# Mutations in a minibinder designed against a DUF190 domain-containing protein

The target is a DUF190 domain-containing protein from Cyanophyceae.

Target sequence: MSSWEKLTIYEKLTIYIDESDHWHGKPLSTALIEEARKQGLIGATVTRGIEGFGVRQHHQIHTARIMELADLPIVVTLIDRAEAIAQFLPTVQAMVTVGLVTQETINVVHHAIQLPLNQNKDGNC

Starting binder sequence: MKLDLSRPSEVEVRRLEDGRWRAILDDPERIRELGLTPRQAAALRATGRTKREAIRKLMRAFREIIRAAA

Folding the sequences together gives this model.
């Protein structure tokens, strides 16, 4: 008996930028999260790397103090529906002028969500 | 009134007799919501040597269709 296995699939978008990147006067990672929220993505996570090198040739000069503060890698991760990621991607491409963005398909094995309870007391439109 | 909840893609996979894997995205409500043509909807299937490959191919096709439909 051949049977179909049902899987729940999200897309994962991973954005690699530097801590010093800014968008309109605020940290780029903060700006990316704010845009994701505006566009209705269900979540985003920012991770700071403790060390790394990458696509940007930043000027690593100066004193040890500046080296400690400068340009740690930042990773912004979003996991969401394929259509949400696809609609958000142009925004990411416009905001991330230097950096790496990857996308992959992931299997969701558990997603506990809380349904809105306080809405729709008015059953009418 | 808007349906709540993030709705992940529901994909169905099965192993074929020759050992390959077939994946389909059979979600009529989502197809309707996205305004996909019957031809686009029919393209929401893929075959791969592994389950992961079949799903990856399927989602690539889906992403291309979503982008074109926007």
């Amino acid at each position: 008996m051949s049977s179909w296995e049902k899987l729940t699939i999200y897309e994962k978008l991973t954005i690699y930028i530097d801590e010093s990147d800014h968008w309109h006067g605020k940290p780029l990672s903060t700006a990316l999260i704010e845009e994701a929220r505006k566009q209705g993505l269900i979540g985003a996570t920012v991770t700071r790397g403790i060390e790394g090198f990458g696509v940007r040739q930043h000027h690593q000069i100066h004193t040890a103090r500046i080296m400690e503060l400068a340009d740690l890698p930042i990773v912004v991760t979003l996991i969401d529906r394929a259509e949400a990621i696809a609609q958000f991607l142009p925004t990411v491409q416009a905001m991330v002028t230097v950096g790496l963005v990857t996308q992959e398909t992931i299997n969701v094995v558990h997603h506990a969500i809380q349904l809105p309870l306080n809405q729709n007391k008015d059953g009418n439109c | 009134m808007k349906l709540d909840l993030s709705r992940p893609s529901e994909v169905e996979v099965r192993r074929l007799e020759d050992g390959r894997w077939r994946a389909i995205l059979d979600d009529p409500e989502r197809i309707r919501e996205l305004g996909l043509t019957p031809r686009q909807a029919a393209a929401l299937r893929a075959t791969g040597r592994t389950k992961r490959e079949a799903i990856r191919k399927l989602m690539r096709a889906f992403r291309e269709i979503i982008r074109a439909a926007a």

All structures and binding outcomes described here are computed predictions, with no measurement behind them.

## Round 1: R7→Q/E12→I

Binder R7 is a loop residue that only grazes target Y10 and R81, while binder E12, in the first strand, lies against target W4 and K6. The double mutant is inferior to the starting design by the score, and it cannot be placed on the target with confidence. Two charges are removed at once, including an acid beside target K6, so neither mutation can be singled out.

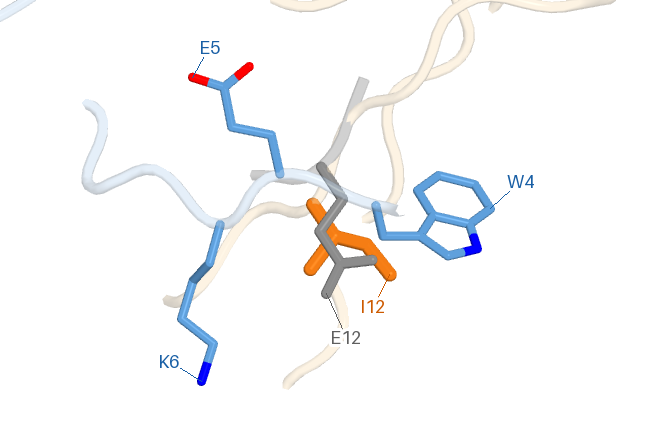
E12→I beside target W4, E5 and K6, with the old side chain in gray, the new one in orange and target residues in blue. These views use one predicted model apiece and draw its polar contacts as dashes; the description keeps to bonds found in a majority of the models.

## Round 2: R22→W/M59→K

In the binder's second strand, R22 rests on target W4, and in its third helix, M59 contacts target I9 and T105. The predicted effect is negative, and no reliable binding geometry emerges. Lysine may bring a charge too close to the nonpolar I9, or tryptophan may crowd W4.

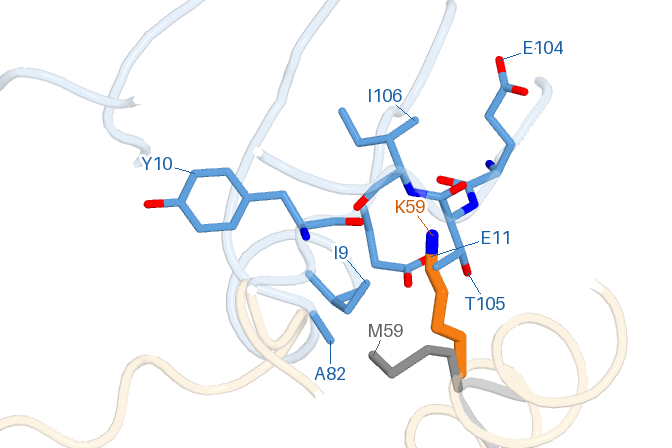
M59→K, with the variant laid onto the earlier design's pose, near target I9, E11 and T105.

## Round 3: R63→K

Binder R63, in the third helix, forms a salt bridge with target E11, donates a hydrogen bond to T105 and lies against Q103. The lysine variant is inferior by the score, and its position on the target becomes uncertain. Since the charge is preserved, the likely loss is arginine's longer reach and its broad guanidinium group, which can engage two polar partners at once.

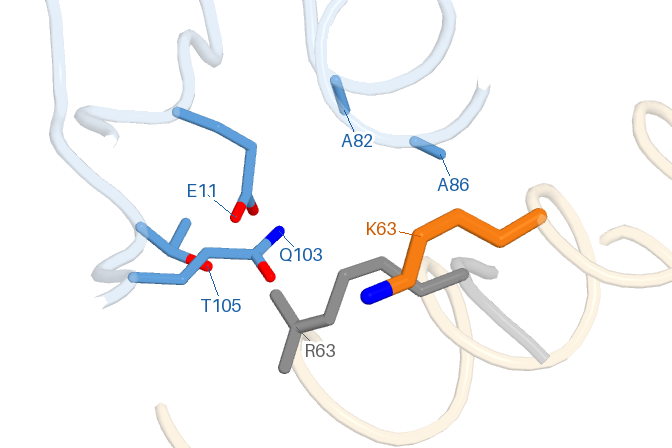
R63→K among target E11, Q103 and T105.

## Round 4: R14→E

Binder R14, in the first strand, touches target S2 and W4. Reversing its charge has an essentially neutral predicted effect, and the starting design remains the running best.

Glutamate keeps the W4 contact but not the one with S2. Elsewhere, binder L5 and S9 reach target E83 and binder M59 meets target E11, while binder E12, V13 and R22 lose their packing against target K6, E5 and W4, respectively. A positive charge appears unnecessary at position 14, perhaps because either side chain can lay its methylene groups on the tryptophan ring.

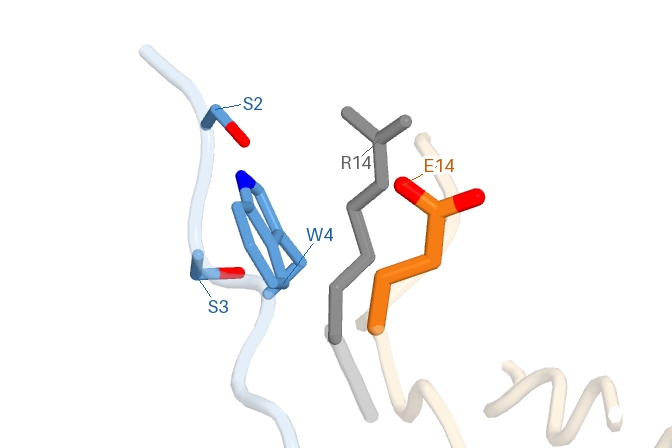
R14→E next to target S2, S3 and W4.

## Round 5: R7→L

This mutation puts a nonpolar side chain in place of binder R7, the loop residue that brushes target Y10 and R81. By the score, the variant is inferior to the running best, and the prediction settles on no dependable arrangement. Such marginal contacts do not explain the result. Arginine might matter through the shape of the loop or through longer-range electrostatics.

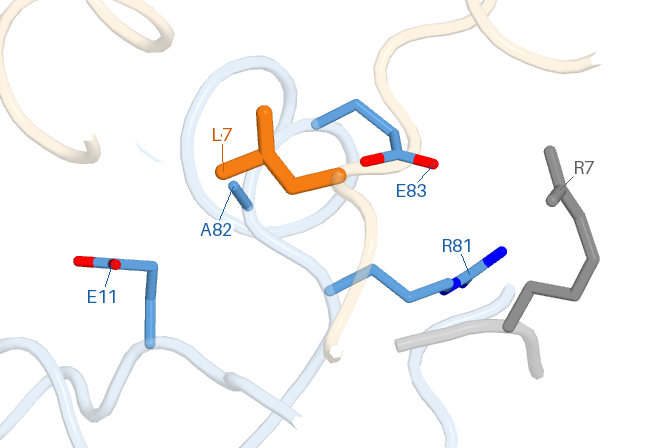
R7→L, with the variant laid onto the earlier design's pose, near target E11, R81, A82 and E83.

## Round 6: R14→W/I66→K

Binder R14 contacts target S2 and W4, and binder I66, late in the third helix, sits against target A82, E83 and A86. The pair has a negative predicted effect and leaves the docking uncertain. Lysine could in principle pair with E83, but it is a poor partner for two alanines. The bulk of tryptophan at position 14 is an equally possible cause.

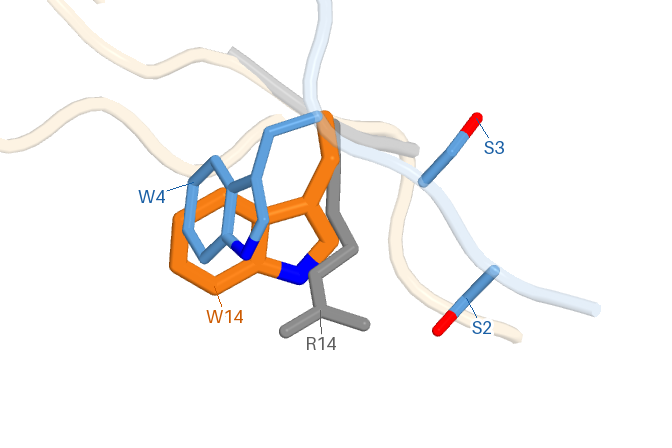
R14→W, with the variant laid onto the earlier design's pose, beside target S2, S3 and W4.

## Round 7: V13→L/R30→W

Binder V13 pairs its backbone with that of target E5, and its side chain meets E5 and L7. Binder R30, in the first helix, lies against target E83 and forms a salt bridge with it. The variant is inferior by the score, with no trustworthy model of the complex. Tryptophan cannot supply the salt bridge, and leucine favors a strand less than the β-branched valine does, so either could contribute.

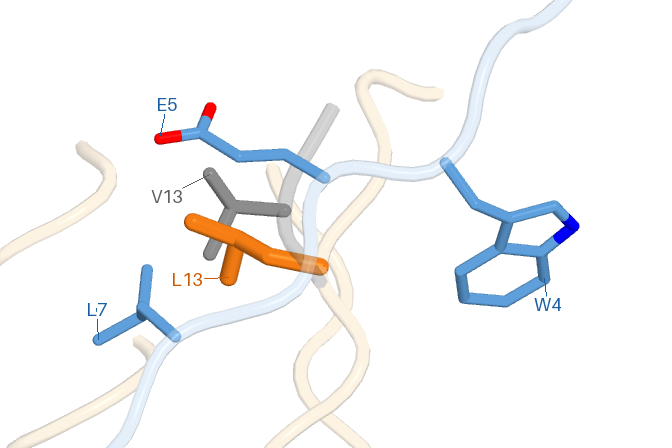
V13→L near target W4, E5 and L7.

## Round 8: P8→V/E12→D

Just before the first strand, binder P8 nestles against target T8 and Y10, while binder E12 contacts target W4 and K6. Here the predicted effect is negative, and the binding mode is unresolved. Valine lacks the ring that restrains the backbone and fits against tyrosine. Aspartate keeps the charge of glutamate but is shorter and less suited to a strand. The two effects cannot be separated.

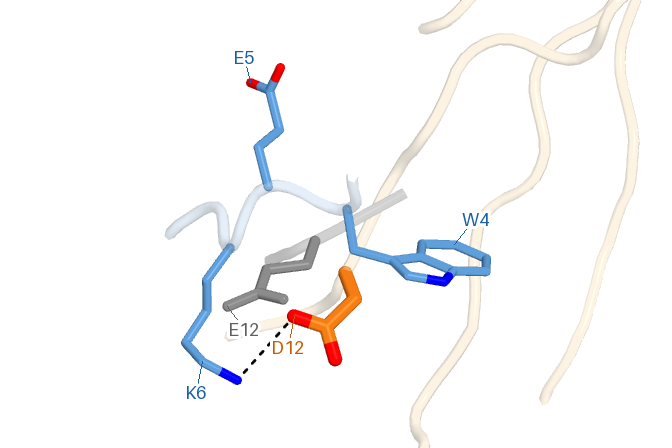
E12→D beside target W4, E5 and K6.

## Round 9: V13→Q/I66→V

Binder V13 contacts target E5 and L7 along the paired strands, and binder I66 covers target A82, E83 and A86. This combination is inferior to the running best by the score and yields no convincing placement. Both mutations plausibly weaken nonpolar packing, one by placing an amide near L7 and the other by removing a carbon from the contact with the target helix.

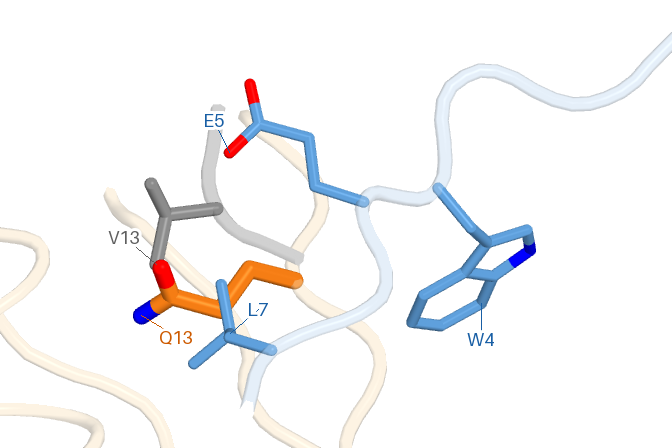
V13→Q near target W4, E5 and L7.

## Round 10: S9→T

Binder S9 begins the first strand and forms a backbone hydrogen bond with target I9. The threonine variant is far superior by the score and becomes the running best.

T9 retains the backbone bond and adds packing against target Y10. Binder L5 also gains a contact with target I42, and binder L34 with target E83. Threonine's extra methyl group offers more surface to the tyrosine, and its β-branching favors an extended backbone. Together these probably steady this end of the strand pairing.

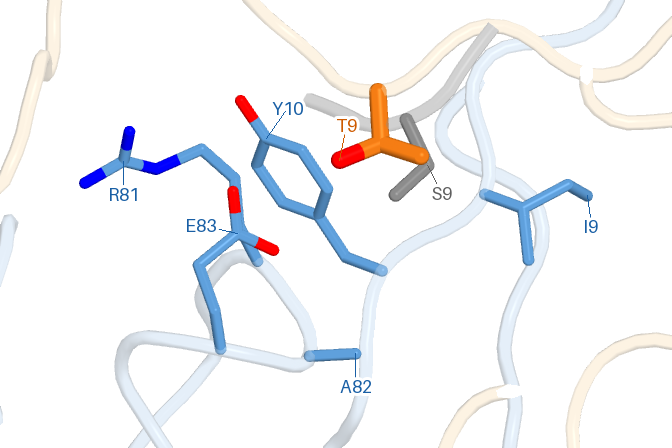
S9→T among target I9, Y10, R81, A82 and E83.

## Round 11: K51→D

Binder K51, in the third helix, forms a salt bridge with target E5. Relative to the running best, which now carries T9, the predicted effect of aspartate is strongly negative, and the complex is no longer modelled with confidence. The likely reason is that an attractive pair gives way to two neighboring acids, with a side chain too short to make the original contact.

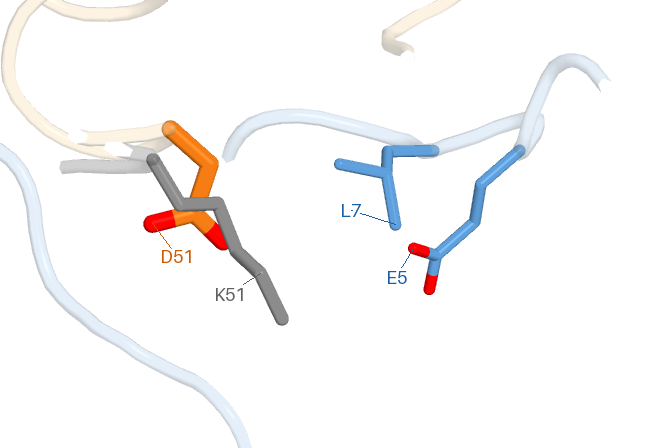
K51→D near target E5 and L7.

## Round 12: R14→F/M59→S

In the running best, binder R14 contacts target M1 and W4 and hydrogen-bonds to the backbone of S2. Binder M59 spans target I9, E11 and T105. The double mutant is far inferior by the score and lacks a well-defined position on the target. Serine would leave much of methionine's space empty, and phenylalanine cannot make the side-chain hydrogen bond, but their shares of the loss are unknown.

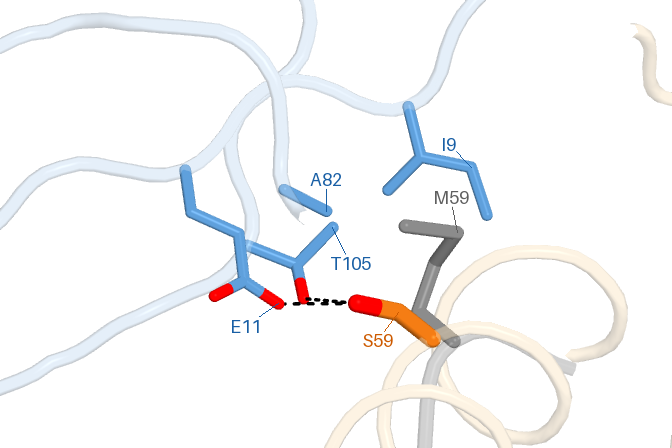
M59→S facing target I9, E11, A82 and T105.

## Round 13: E12→K/E17→D

Binder E12 lies against target W4 and K6, whereas binder E17, in the loop after the first strand, has no persistent target contact. The predicted effect is positive, and both mutations enter the running best.

K12 contacts only W4, and D17 makes no steady contact at this stage. Farther away, the backbone of binder S6 hydrogen-bonds to target Y10 and binder P8 packs against target T8 and V108, while binder L5 leaves target I42. Lysine may suit the aromatic face of W4, but the new contacts are remote from both mutations, and the gain cannot be assigned to either.

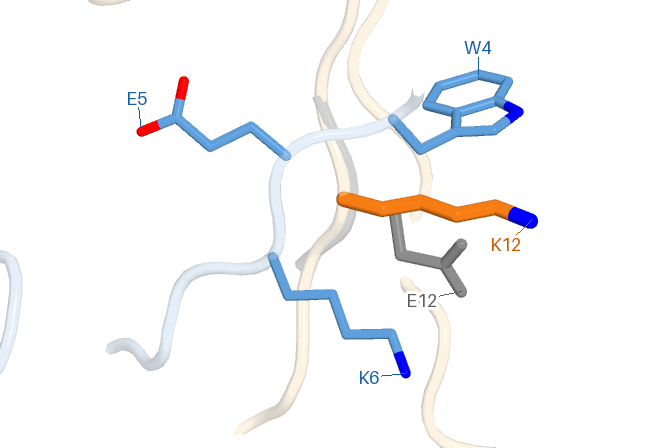
E12→K beside target W4, E5 and K6.

## Round 14: K12→Y/R14→I

Binder K12 and R14 project from the same face of the first strand, and both touch target W4. The variant is inferior by the score, so the running best keeps both residues.

Y12 contacts target W4 and K6, and I14 contacts target S2, S3 and W4. Binder E10 gains a salt bridge with target K6 and the backbone of binder L5 bonds to target R81, while binder P8 loses target H111. The broader contacts do not account for the decline. This face may simply suit flexible, charged side chains better than a more hydrophobic pair.

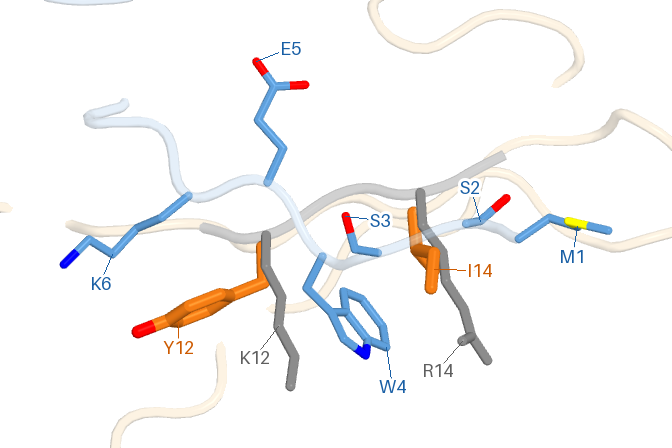
K12→Y/R14→I alongside target S2, S3, W4 and K6.

## Round 15: R45→Q

Binder R45 belongs to the third strand and makes no lasting contact with the target. The glutamine variant is about level with the running best by the score and is not kept. Q45 also stays clear of the target, consistent with a position that tolerates losing its charge.

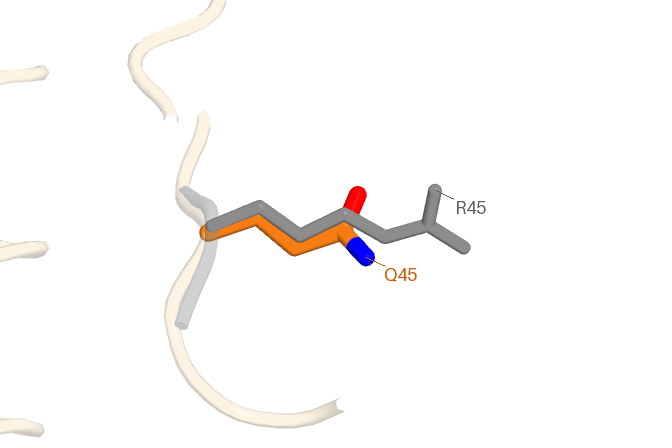
R45→Q, with no target residue close enough to be drawn.

## Round 16: D4→N/D17→P

Binder D4 and D17 both lie in loops, and neither touches the target consistently in the running best. The predicted effect is roughly neutral, and the mutations are not carried forward. N4 remains out of contact, P17 rests on target M1, and the backbone of binder L5 gains a hydrogen bond to target R81. These peripheral additions seem to bring no net benefit.

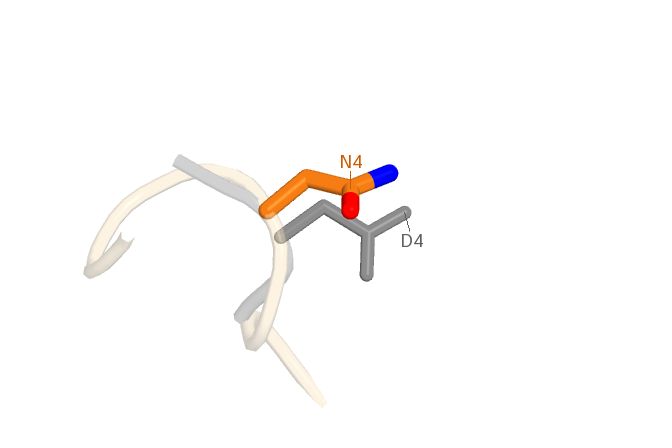
D4→N, with no target residue near enough to appear.

## Round 17: D4→N/R45→Q

This round combines amide replacements at binder D4 and R45, two residues without steady target contacts. The pair is superior by the score and becomes the running best.

Neither new side chain engages the target, but neighboring binder L3 now packs against target E83, A84 and Q87. Removing the acid at position 4 might let the binder's N-terminal segment approach E83. However, D4→N was neutral alongside D17→P, and R45→Q was neutral alone, so the credit belongs only to the combination.

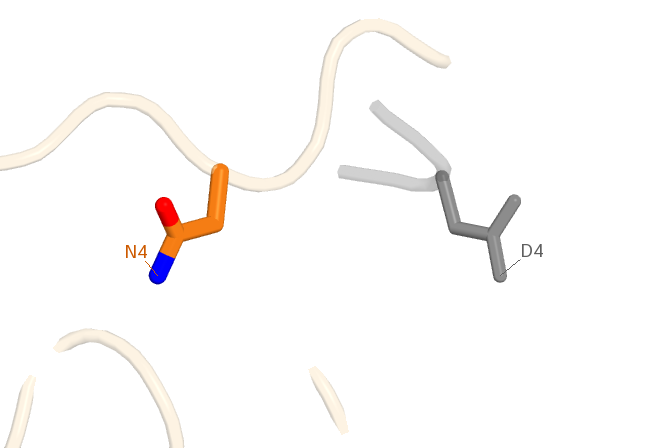
D4→N, with the old binder laid onto the new pose and no target residue close enough to be drawn.

## Round 18: F62→D

Binder F62, in the third helix, presses against target A82. Aspartate has a strongly negative predicted effect, and no credible docked arrangement remains. It replaces a large nonpolar surface with a small acid facing an alanine, close to target E83. Lost packing and charge repulsion are both plausible, as is a disturbance of the binder's own fold.

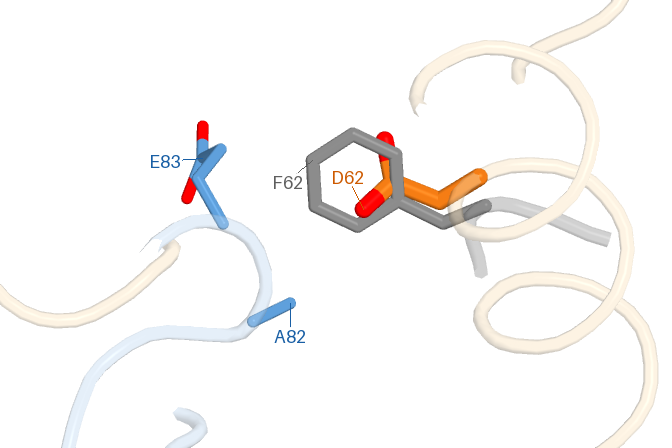
F62→D next to target A82 and E83.

## Round 19: R7→I/D17→V

Binder R7 still only skims target Y10 and R81. In the running best, binder D17 now contacts target M1 and hydrogen-bonds to its backbone. By the score, the variant is far inferior and is not retained.

I7 makes the same faint contacts as arginine, V17 has no steady target contact, and binder L3 loses target A84. The missing hydrogen bond may matter, but leucine at position 7 was unfavorable by itself, so isoleucine may also contribute.

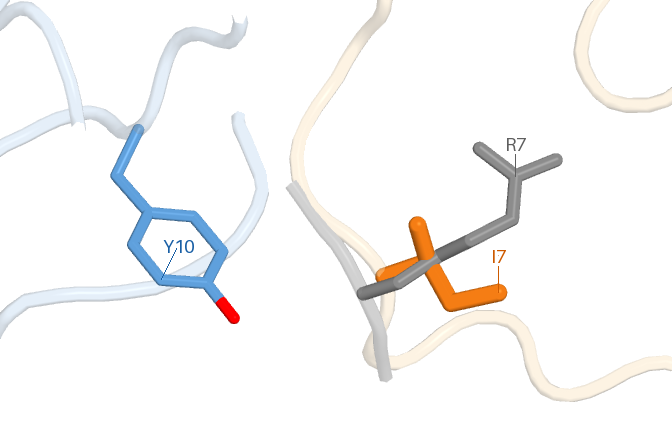
R7→I near target Y10.

## The resulting design

The best design overall is that of round 17, carrying D4→N/S9→T/E12→K/E17→D/R45→Q. It is far superior to the starting design by the score, and its interface is predicted with confidence.

Final binder sequence: MKLNLSRPTEVKVRRLDDGRWRAILDDPERIRELGLTPRQAAALQATGRTKREAIRKLMRAFREIIRAAA

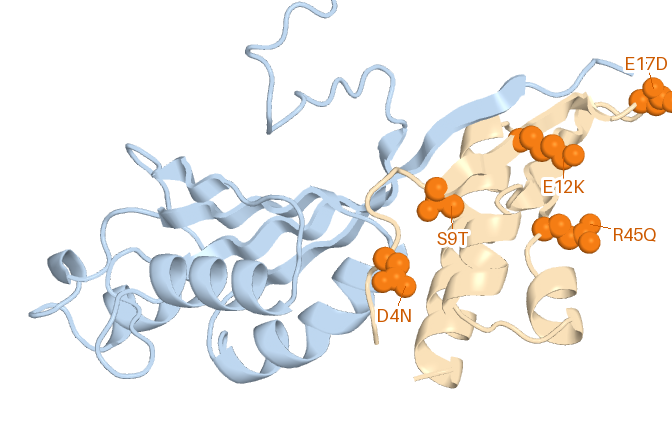
The whole final complex, with the target in pale blue, the binder in pale orange and the side chains that differ from the start as orange spheres.

## What the predictions favor for this target

The predictions favor a binder strand paired with the target's N-terminal segment, with binder T9, V11, V13 and R15 making backbone hydrogen bonds to target I9, L7, E5 and S2, respectively. Threonine in place of serine at position 9 is the clearest single gain. Just before this strand, binder P8 packs against target T8, Y10, V108 and H111, and binder L3 reaches the target helix around E83.

Along the binder's third helix, the modelled interface combines nonpolar packing with matched charges. Binder I55 meets target L7, M59 covers target I9 and T105, and F62 and I66 rest on target A82. Binder K51 pairs with target E5, and binder R63 with target E11 and T105, a role lysine does not fill as well. From the first helix, binder R30 pairs with target E83. Target W4 is surrounded by binder K12, R14, R22 and I24, and glutamate is tolerated at position 14 in the starting design.

The predictions disfavor acids at binder positions 51 and 62 and leucine in place of R7, despite that arginine's slight contact. With less certainty, because the mutations came in pairs, they also disfavor replacing P8, V13, R30, M59 or I66, and adding hydrophobic or aromatic side chains around target W4.